# A minibinder for a putative quinol monooxygenase from Asaia

Target sequence: MRKRSDSGPSPKRRIFLSAKSCVSAIVTVADDHHSACCTLLRDIAVLARQDAGCLRFVVYEDRENRGRFAINEEWEDEVSLQHHLETDHVLKVFDEIGKLGGKIENMWCAIVE

Starting binder, 68 residues: SDAEEFARHLEEIRRNAARYRAERRASGDENSAGINLLLEFQRHRLRVLLAAFDVPATDDEMDRFVYE

Predicted structure:
Amino acid sequence: MRKRSDSGPSPKRRIFLSAKSCVSAIVTVADDHHSACCTLLRDIAVLARQDAGCLRFVVYEDRENRGRFAINEEWEDEVSLQHHLETDHVLKVFDEIGKLGGKIENMWCAIVE
Amino acid sequence: SDAEEFARHLEEIRRNAARYRAERRASGDENSAGINLLLEFQRHRLRVLLAAFDVPATDDEMDRFVYE
Repeated sequence: MRKRSDSGPSPKRRIFLSAKSCVSAIVTVADDHHSACCTLLRDIAVLARQDAGCLRFVVYEDRENRGRFAINEEWEDEVSLQHHLETDHVLKVFDEIGKLGGKIENMWCAIVE
Repeated sequence: SDAEEFARHLEEIRRNAARYRAERRASGDENSAGINLLLEFQRHRLRVLLAAFDVPATDDEMDRFVYE
């Protein structure tokens, strides 16, 4: 006879309760905006690493497609990521990328452990 | 209770989305990438919440909840 379980949450509830909140994003700009976008992304990476709860923030440029960048982030928790996204520096940098006609595609991720 | 926990998280997402939509209207820039990012994150949070509590919803329902 099965006892009523005190076991941990289901896999879906575990993902919901997961500590880390991750982002994998692609930013693409036209070739003639490459340099401006690179500067914006370098600057945001420096600031993001100082935001509370940032565990990782890395920017890569696609060697075969100039102006195409990958951004990979890890945050302690959802609250840390929420606060980061609300900062003036994130809002301004993303609006500047938008002015360049940049395309931003986000994946909101959990760590595969 | 599960219903109370679900309702708390759902209301938080609703309030955030409403605040961001209001900020976007006030800015006069409906294409703000920064504010749109915040709304996209709320949509993600909603999907994860619904899955965690086994609440079905269509993409249209989630989009209306967050963006409308």

## The site

The target is a putative quinol monooxygenase from Asaia, and this sequence may be just one domain of it. The site includes a helical patch carrying Lys12, Arg13 and Phe16, helical residues from Glu78 to Gly98, and strand residues Ile104, Asn106 and Trp108. The binder lays its helix 2 across this surface, with further contacts from helix 1 and loops.

All structures and binding changes here are computed predictions, and none is confirmed by measurement. Each candidate carries edits to the parent, the best binder so far, and is compared with it.

## Polar contacts at target Gln82 and Glu86

The first candidate takes Arg19 to Lys and Tyr20 to His in helix 1, and Arg45 to Gln in helix 2. Arg19 and Arg45 form salt bridges with target Glu86 and Glu78, respectively, while Tyr20 hydrogen bonds to Gln82 and Glu86. The set is predicted to be neutral, and the parent stays. Lys19 keeps its bridge, His20 still bonds to Gln82 and Gln45 bonds to Glu78, so similar polar groups seem able to stand in.

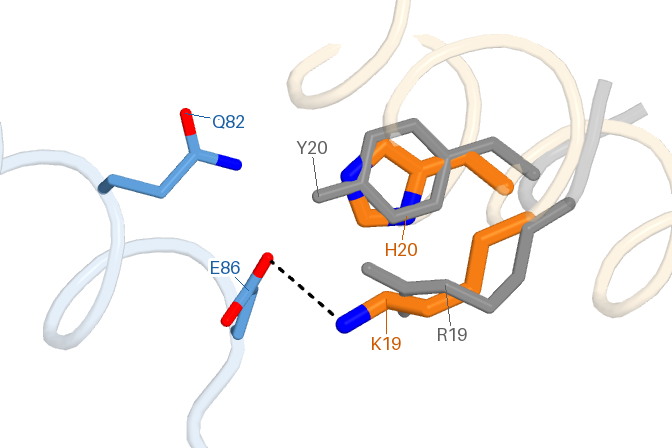
Tyr20 to His and Arg19 to Lys beside target Gln82 and Glu86, with old side chains gray, new ones orange and target residues blue. The close-ups each come from a single predicted structure, whose polar contacts are dashed; the text follows the consensus of the predictions, so the two can differ.

Next come Gln42 to His and Leu49 to Ala in helix 2, where Gln42 hydrogen bonds to target Gln82 and Leu49 rests on Phe16. The candidate ranks level with the parent and is set aside. His42 lies against Gln82 and Ala49 loses touch, suggesting that neither original contact is essential.

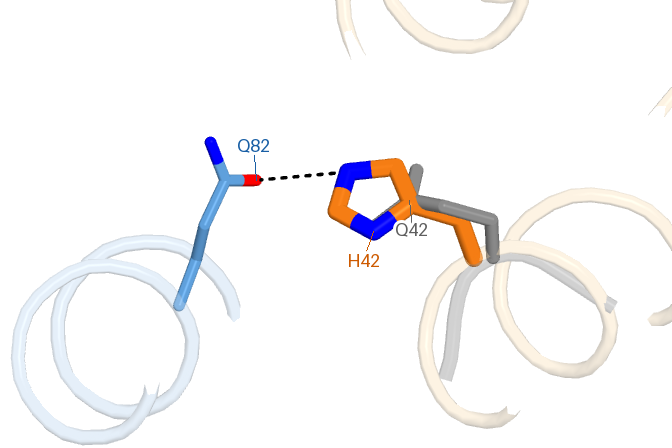
Gln42 to His beside target Gln82.

## The target's Trp108 strand and Phe16 helix

Ser32 to Asp alters a loop residue bonded to target Asp95. It comes with Glu40 to Asp in helix 2, where the glutamate lies against Asn106 and Trp108 and bonds to both. The pair is predicted to be neutral and is not kept. Asp40 only grazes Trp108, and Asp32 and the nearby binder backbone let go of Asp95. These hydrogen bonds may be worth little because water can replace them.

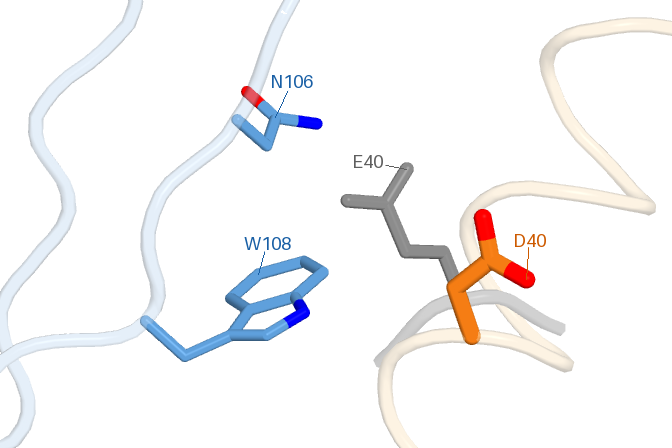
Glu40 to Asp beside target Asn106 and Trp108.

Glu40 to Gly removes that same side chain, while Phe53 to Tyr adds a hydroxyl to the helix 2 ring lying over target Arg13 and Phe16. In silico, this candidate matches the parent without replacing it. Gly40 just brushes Trp108 and Tyr53 skims Arg13, so both original contacts appear dispensable.

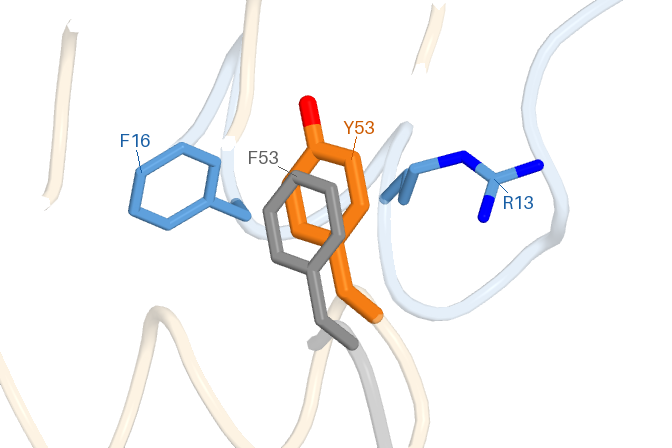
Phe53 to Tyr beside target Arg13 and Phe16.

Another candidate combines Glu40 to Leu, Arg45 to His and Asp54 to Ala. The old residues engage the target's Asn106 and Trp108, its Glu78 and, through a salt bridge from a loop, its Lys12. The ranking hardly moves, and the parent stays. The binder docks differently, however, with Leu40 against Leu85, His45 bonded to Asn106 and Ala54 free, so the tie says little about the original contacts.

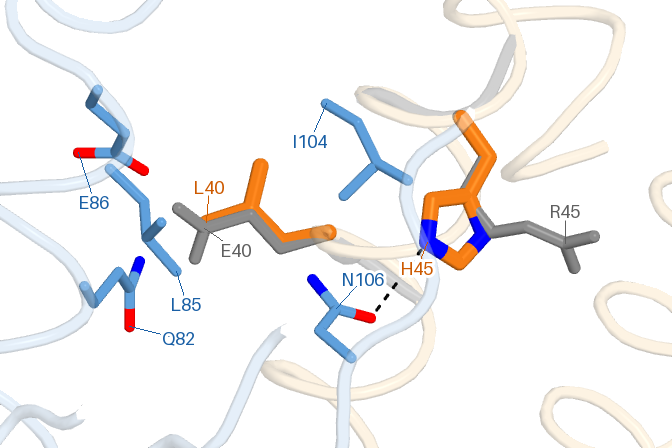
Glu40 to Leu and Arg45 to His, with the old binder laid onto the new pose near target Leu85 and Asn106.

Arg45 to Ala and Phe53 to Met change the partner of target Glu78 and the ring over Arg13 and Phe16. Together they are predicted to be strongly deleterious and are dropped. The model finds no reliable placement for the binder, so there are no contacts to explain the loss, and neither edit can be blamed alone.

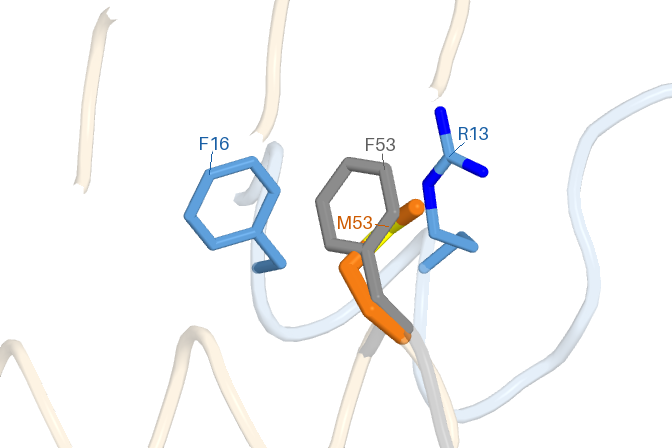
Phe53 to Met, with the variant laid onto the parent's pose beside target Arg13 and Phe16.

Those positions change again with Arg45 to Glu and Phe53 to Leu, joined by Ile35 to Leu at a helix 2 residue that grazes target Leu91. This candidate ranks alongside the parent, which stays. Leu35 remains peripheral, Leu53 loses contact, and Glu45 lies against Glu78 despite their like charges. The salt bridge is evidently optional, though a side chain longer than alanine may help at 45.

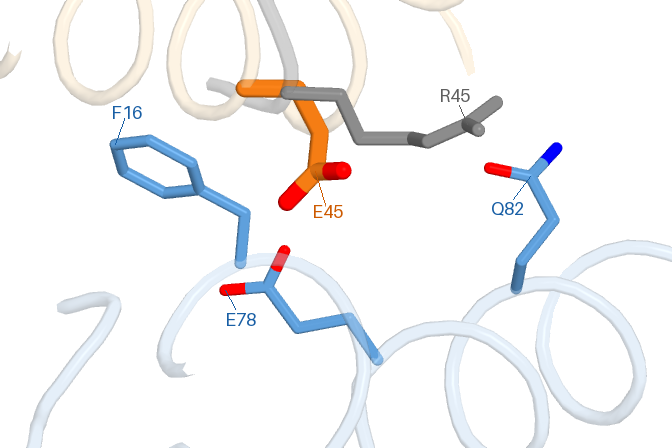
Arg45 to Glu near target Phe16, Glu78 and Gln82.

## Along binder helix 2

Ala33 to Glu and Ala51 to Ser sit near opposite ends of the helix. Ala33 touches target Phe94 and bonds through its backbone to Asp95, while Ala51 scarcely reaches Lys12. The predicted effect is neutral, and neither edit is kept. Glu33 retains Phe94, but the backbone bonds to Asp95 disappear and Ser51 has no lasting partner. A carboxylate probably has little to offer the nonpolar surface around Phe94.

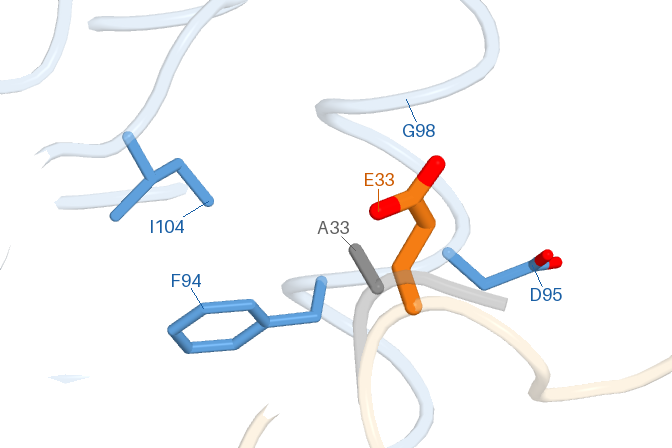
Ala33 to Glu near target Phe94, Asp95, Gly98 and Ile104.

Phe41 to Thr replaces a mid-helix ring nestled among target Glu78, Leu81, Gln82, Leu85 and Trp108. The candidate ranks far lower and is discarded. Thr41 bonds to Gln82 and touches Trp108 but misses both leucines, and binder Leu37 loses Leu85. A small polar side chain probably leaves this largely hydrophobic pocket underfilled.

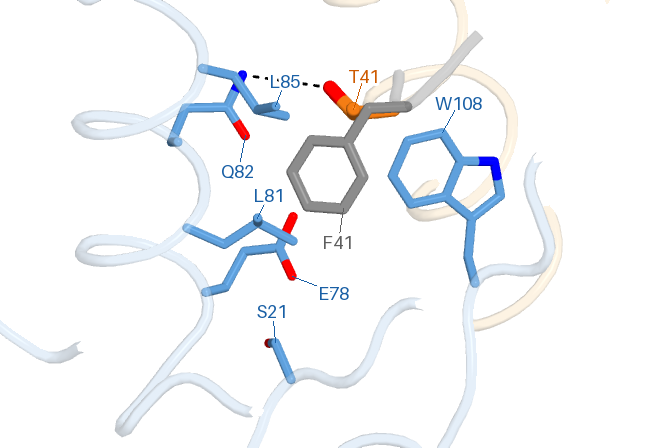
Phe41 to Thr among target Glu78, Leu81, Gln82, Leu85 and Trp108.

Glu40 to Asp, at the contact with target Asn106 and Trp108, now pairs with Ala51 to Glu at the fringe near Lys12. This candidate outperforms in silico and becomes the parent. Both new residues make only glancing contacts, while binder Leu37 gains Asn106 and loses Leu85, and the backbone bonds to Asp95 go. Glu51 might benefit from the positive charge of Lys12 and Arg13, but no salt bridge appears and the contacts do not explain the gain.

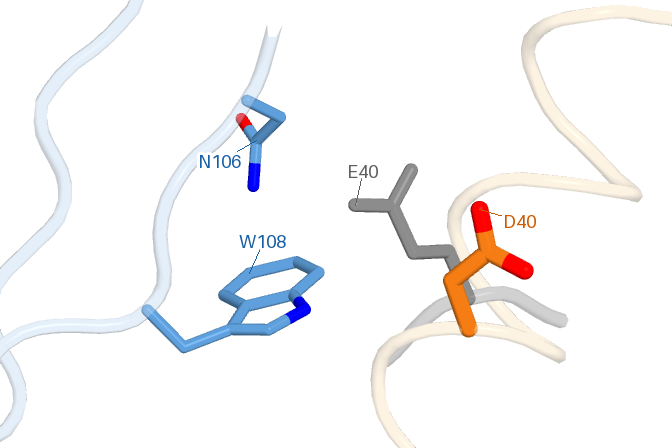
Glu40 to Asp, from the candidate with Glu51, beside target Asn106 and Trp108.

From this parent come Arg19 to Gln, Asp40 to Asn and Phe53 to Trp. The old residues bridge to target Glu86, brush Trp108 and lean on Arg13, respectively. The combination is predicted to be neutral and is not adopted. Asn40 bonds to Trp108 and Trp53 covers Arg13 and Phe16, perhaps offsetting the bridge that Gln19 gives up.

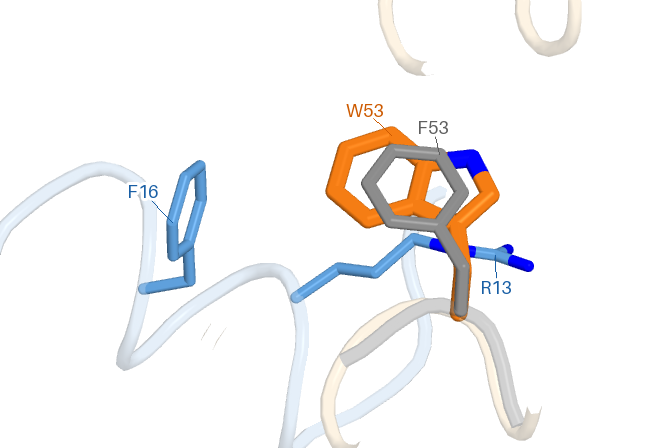
Phe53 to Trp beside target Arg13 and Phe16.

The next candidate has Leu37 to Glu, Phe41 to Tyr and Phe53 to Tyr. Leu37 lies against target Phe94, Asn106 and Trp108, Phe41 fills its pocket, and Phe53 meets Arg13. By the score it is on a par with the parent, which stays. Glu37 keeps the same neighbors and bonds to Asn106, Tyr41 bonds to the Glu78 backbone, and Tyr53 remains on Arg13. The preserved packing likely accommodates the added polarity.

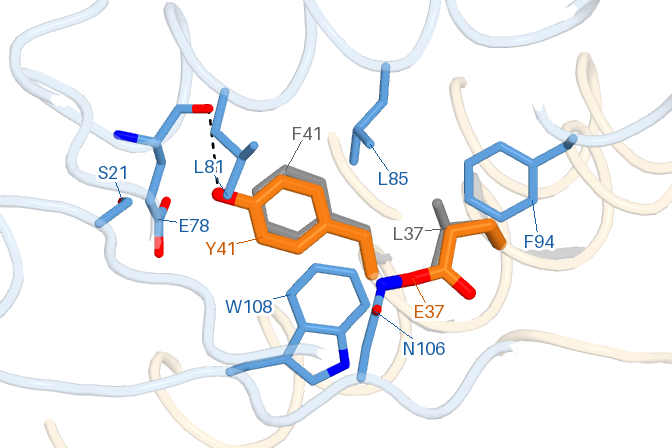
Phe41 to Tyr and Leu37 to Glu near target Glu78, Leu85, Phe94, Asn106 and Trp108.

## The target's Leu91 to Ile104 surface and Phe16

Ile35 to Phe enlarges a binder residue at the edge of target Leu91. The edit is predicted to be neutral and is left behind. The ring reaches Leu91 no better, so it probably buries little. Binder residues 32 to 34 regain their bonds to Asp95, while Leu37 loses Asn106.

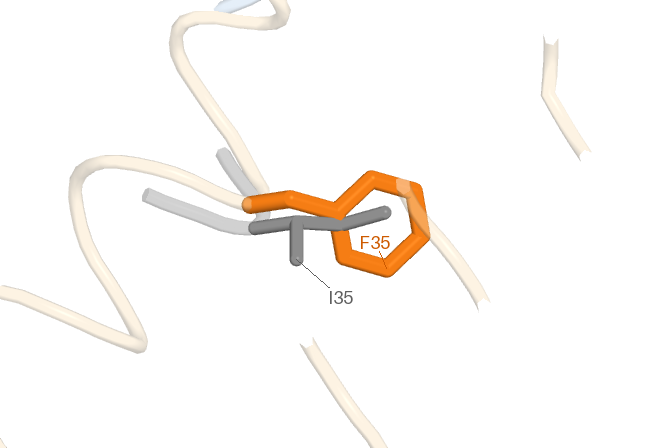
Ile35 to Phe, with no target residue close enough to be drawn.

Ala33 to Leu extends the methyl group that touches target Phe94. This edit is predicted to stabilize the complex and passes into the new parent. Leu33 spreads across Phe94, Ile97, Gly98 and Ile104, and binder Leu37 recovers Leu85. Burial of this nonpolar patch likely explains the gain, even though binder Asp29 now approaches the like-charged Asp95.

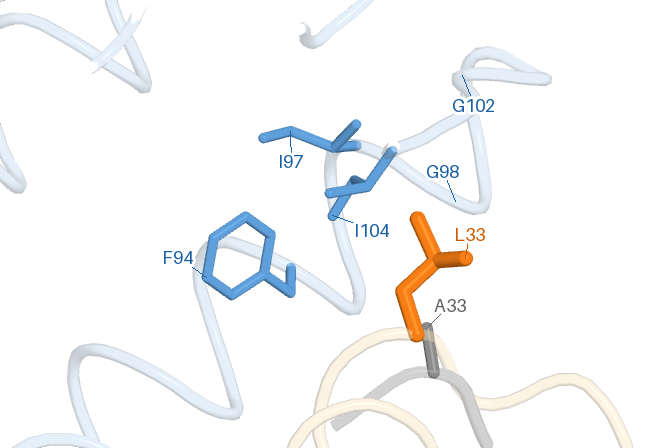
Ala33 to Leu among target Phe94, Ile97, Gly98, Gly102 and Ile104.

Glu23 to Met, Gln42 to Leu and Val48 to Ala come together. Glu23, in helix 1, has no stable partner, Gln42 bonds to target Gln82, and Val48 touches Phe16. The candidate ranks higher and takes over as parent. Met23 grazes Leu91, Leu42 skims Gln82 and Ala48 keeps Phe16. Elsewhere in the binder, Asp40 bonds to Trp108, and Arg45 trades a bond to Gln82 for contact with Phe16. The smaller alanine may let the helix settle closer, but the edits' contributions cannot be separated.

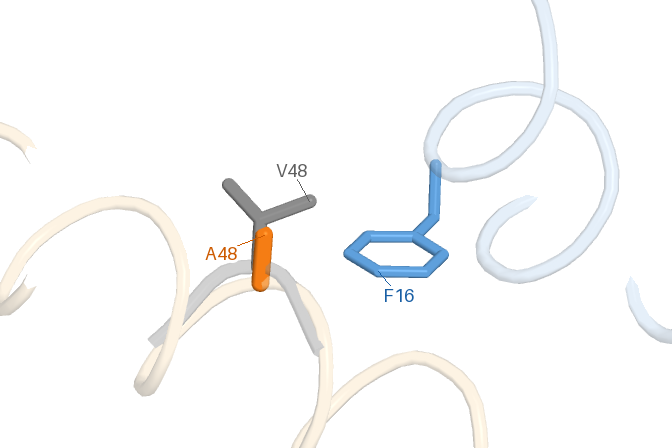
Val48 to Ala beside target Phe16.

## Around target Leu85

Phe41 to Tyr, this time alone, adds a hydroxyl to the ring enclosed by target Glu78, Leu81, Gln82, Leu85 and Trp108. It is neither superior nor inferior by the score, and Phe41 stays. Tyr41 fills the pocket and bonds to the backbone and side chain of Glu78, while binder Asp40 loses Trp108. The ring itself appears to matter more than the added bonds.

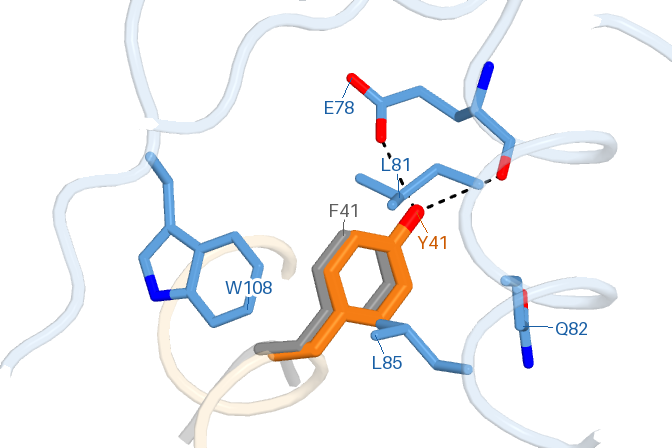
Phe41 to Tyr among target Glu78, Leu81, Gln82, Leu85 and Trp108.

Leu38 to Val shortens a helix 2 residue lying against target Leu85 and Glu86. The predicted effect is neutral, so the parent is retained. Val38 keeps both contacts, suggesting that a smaller aliphatic group suffices, although binder Tyr20 and Asp40 lose their hydrogen bonds to the target.

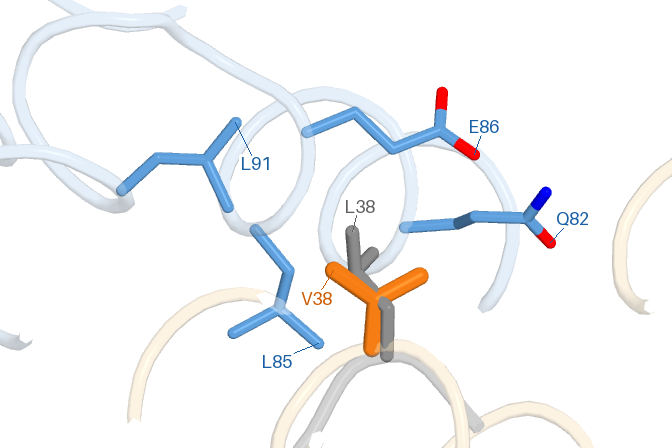
Leu38 to Val near target Gln82, Leu85, Glu86 and Leu91.

## The whole interface

The best design carries Glu23 to Met, Ala33 to Leu, Glu40 to Asp, Gln42 to Leu, Val48 to Ala and Ala51 to Glu. It ranks far higher than the starting binder, and its interface is predicted with confidence.

Final sequence: SDAEEFARHLEEIRRNAARYRAMRRASGDENSLGINLLLDFLRHRLRALLEAFDVPATDDEMDRFVYE

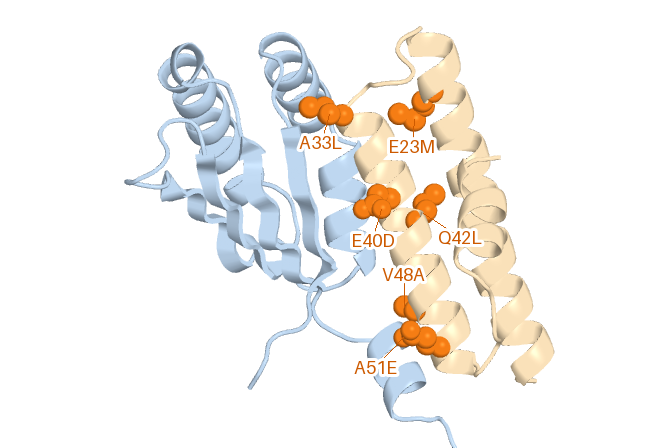
The final complex, with the target pale blue, the binder pale orange and side chains that differ from the start as orange spheres.

The predictions favor an interface carried by nonpolar packing along binder helix 2. Position 41 calls for an aromatic ring, Phe or Tyr, in the pocket lined by target Leu81, Leu85 and Trp108. Position 33 favors a hydrophobic side chain such as leucine, reaching toward target Ile97 and Ile104. Leu37 and an aliphatic residue at 38 cover target Phe94 and Leu85 between them, though 37 also tolerates glutamate. Alanine at 48 is enough to meet target Phe16.

Binder positions 19, 35, 40 and 53 accept varied side chains, and extra hydrogen bonds bring no consistent predicted gain. Asp40 with Glu51, and Met23 with Leu42 and Ala48, are supported only as sets. The predictions argue against a small polar residue at 41, and against combining Ala45 with Met53.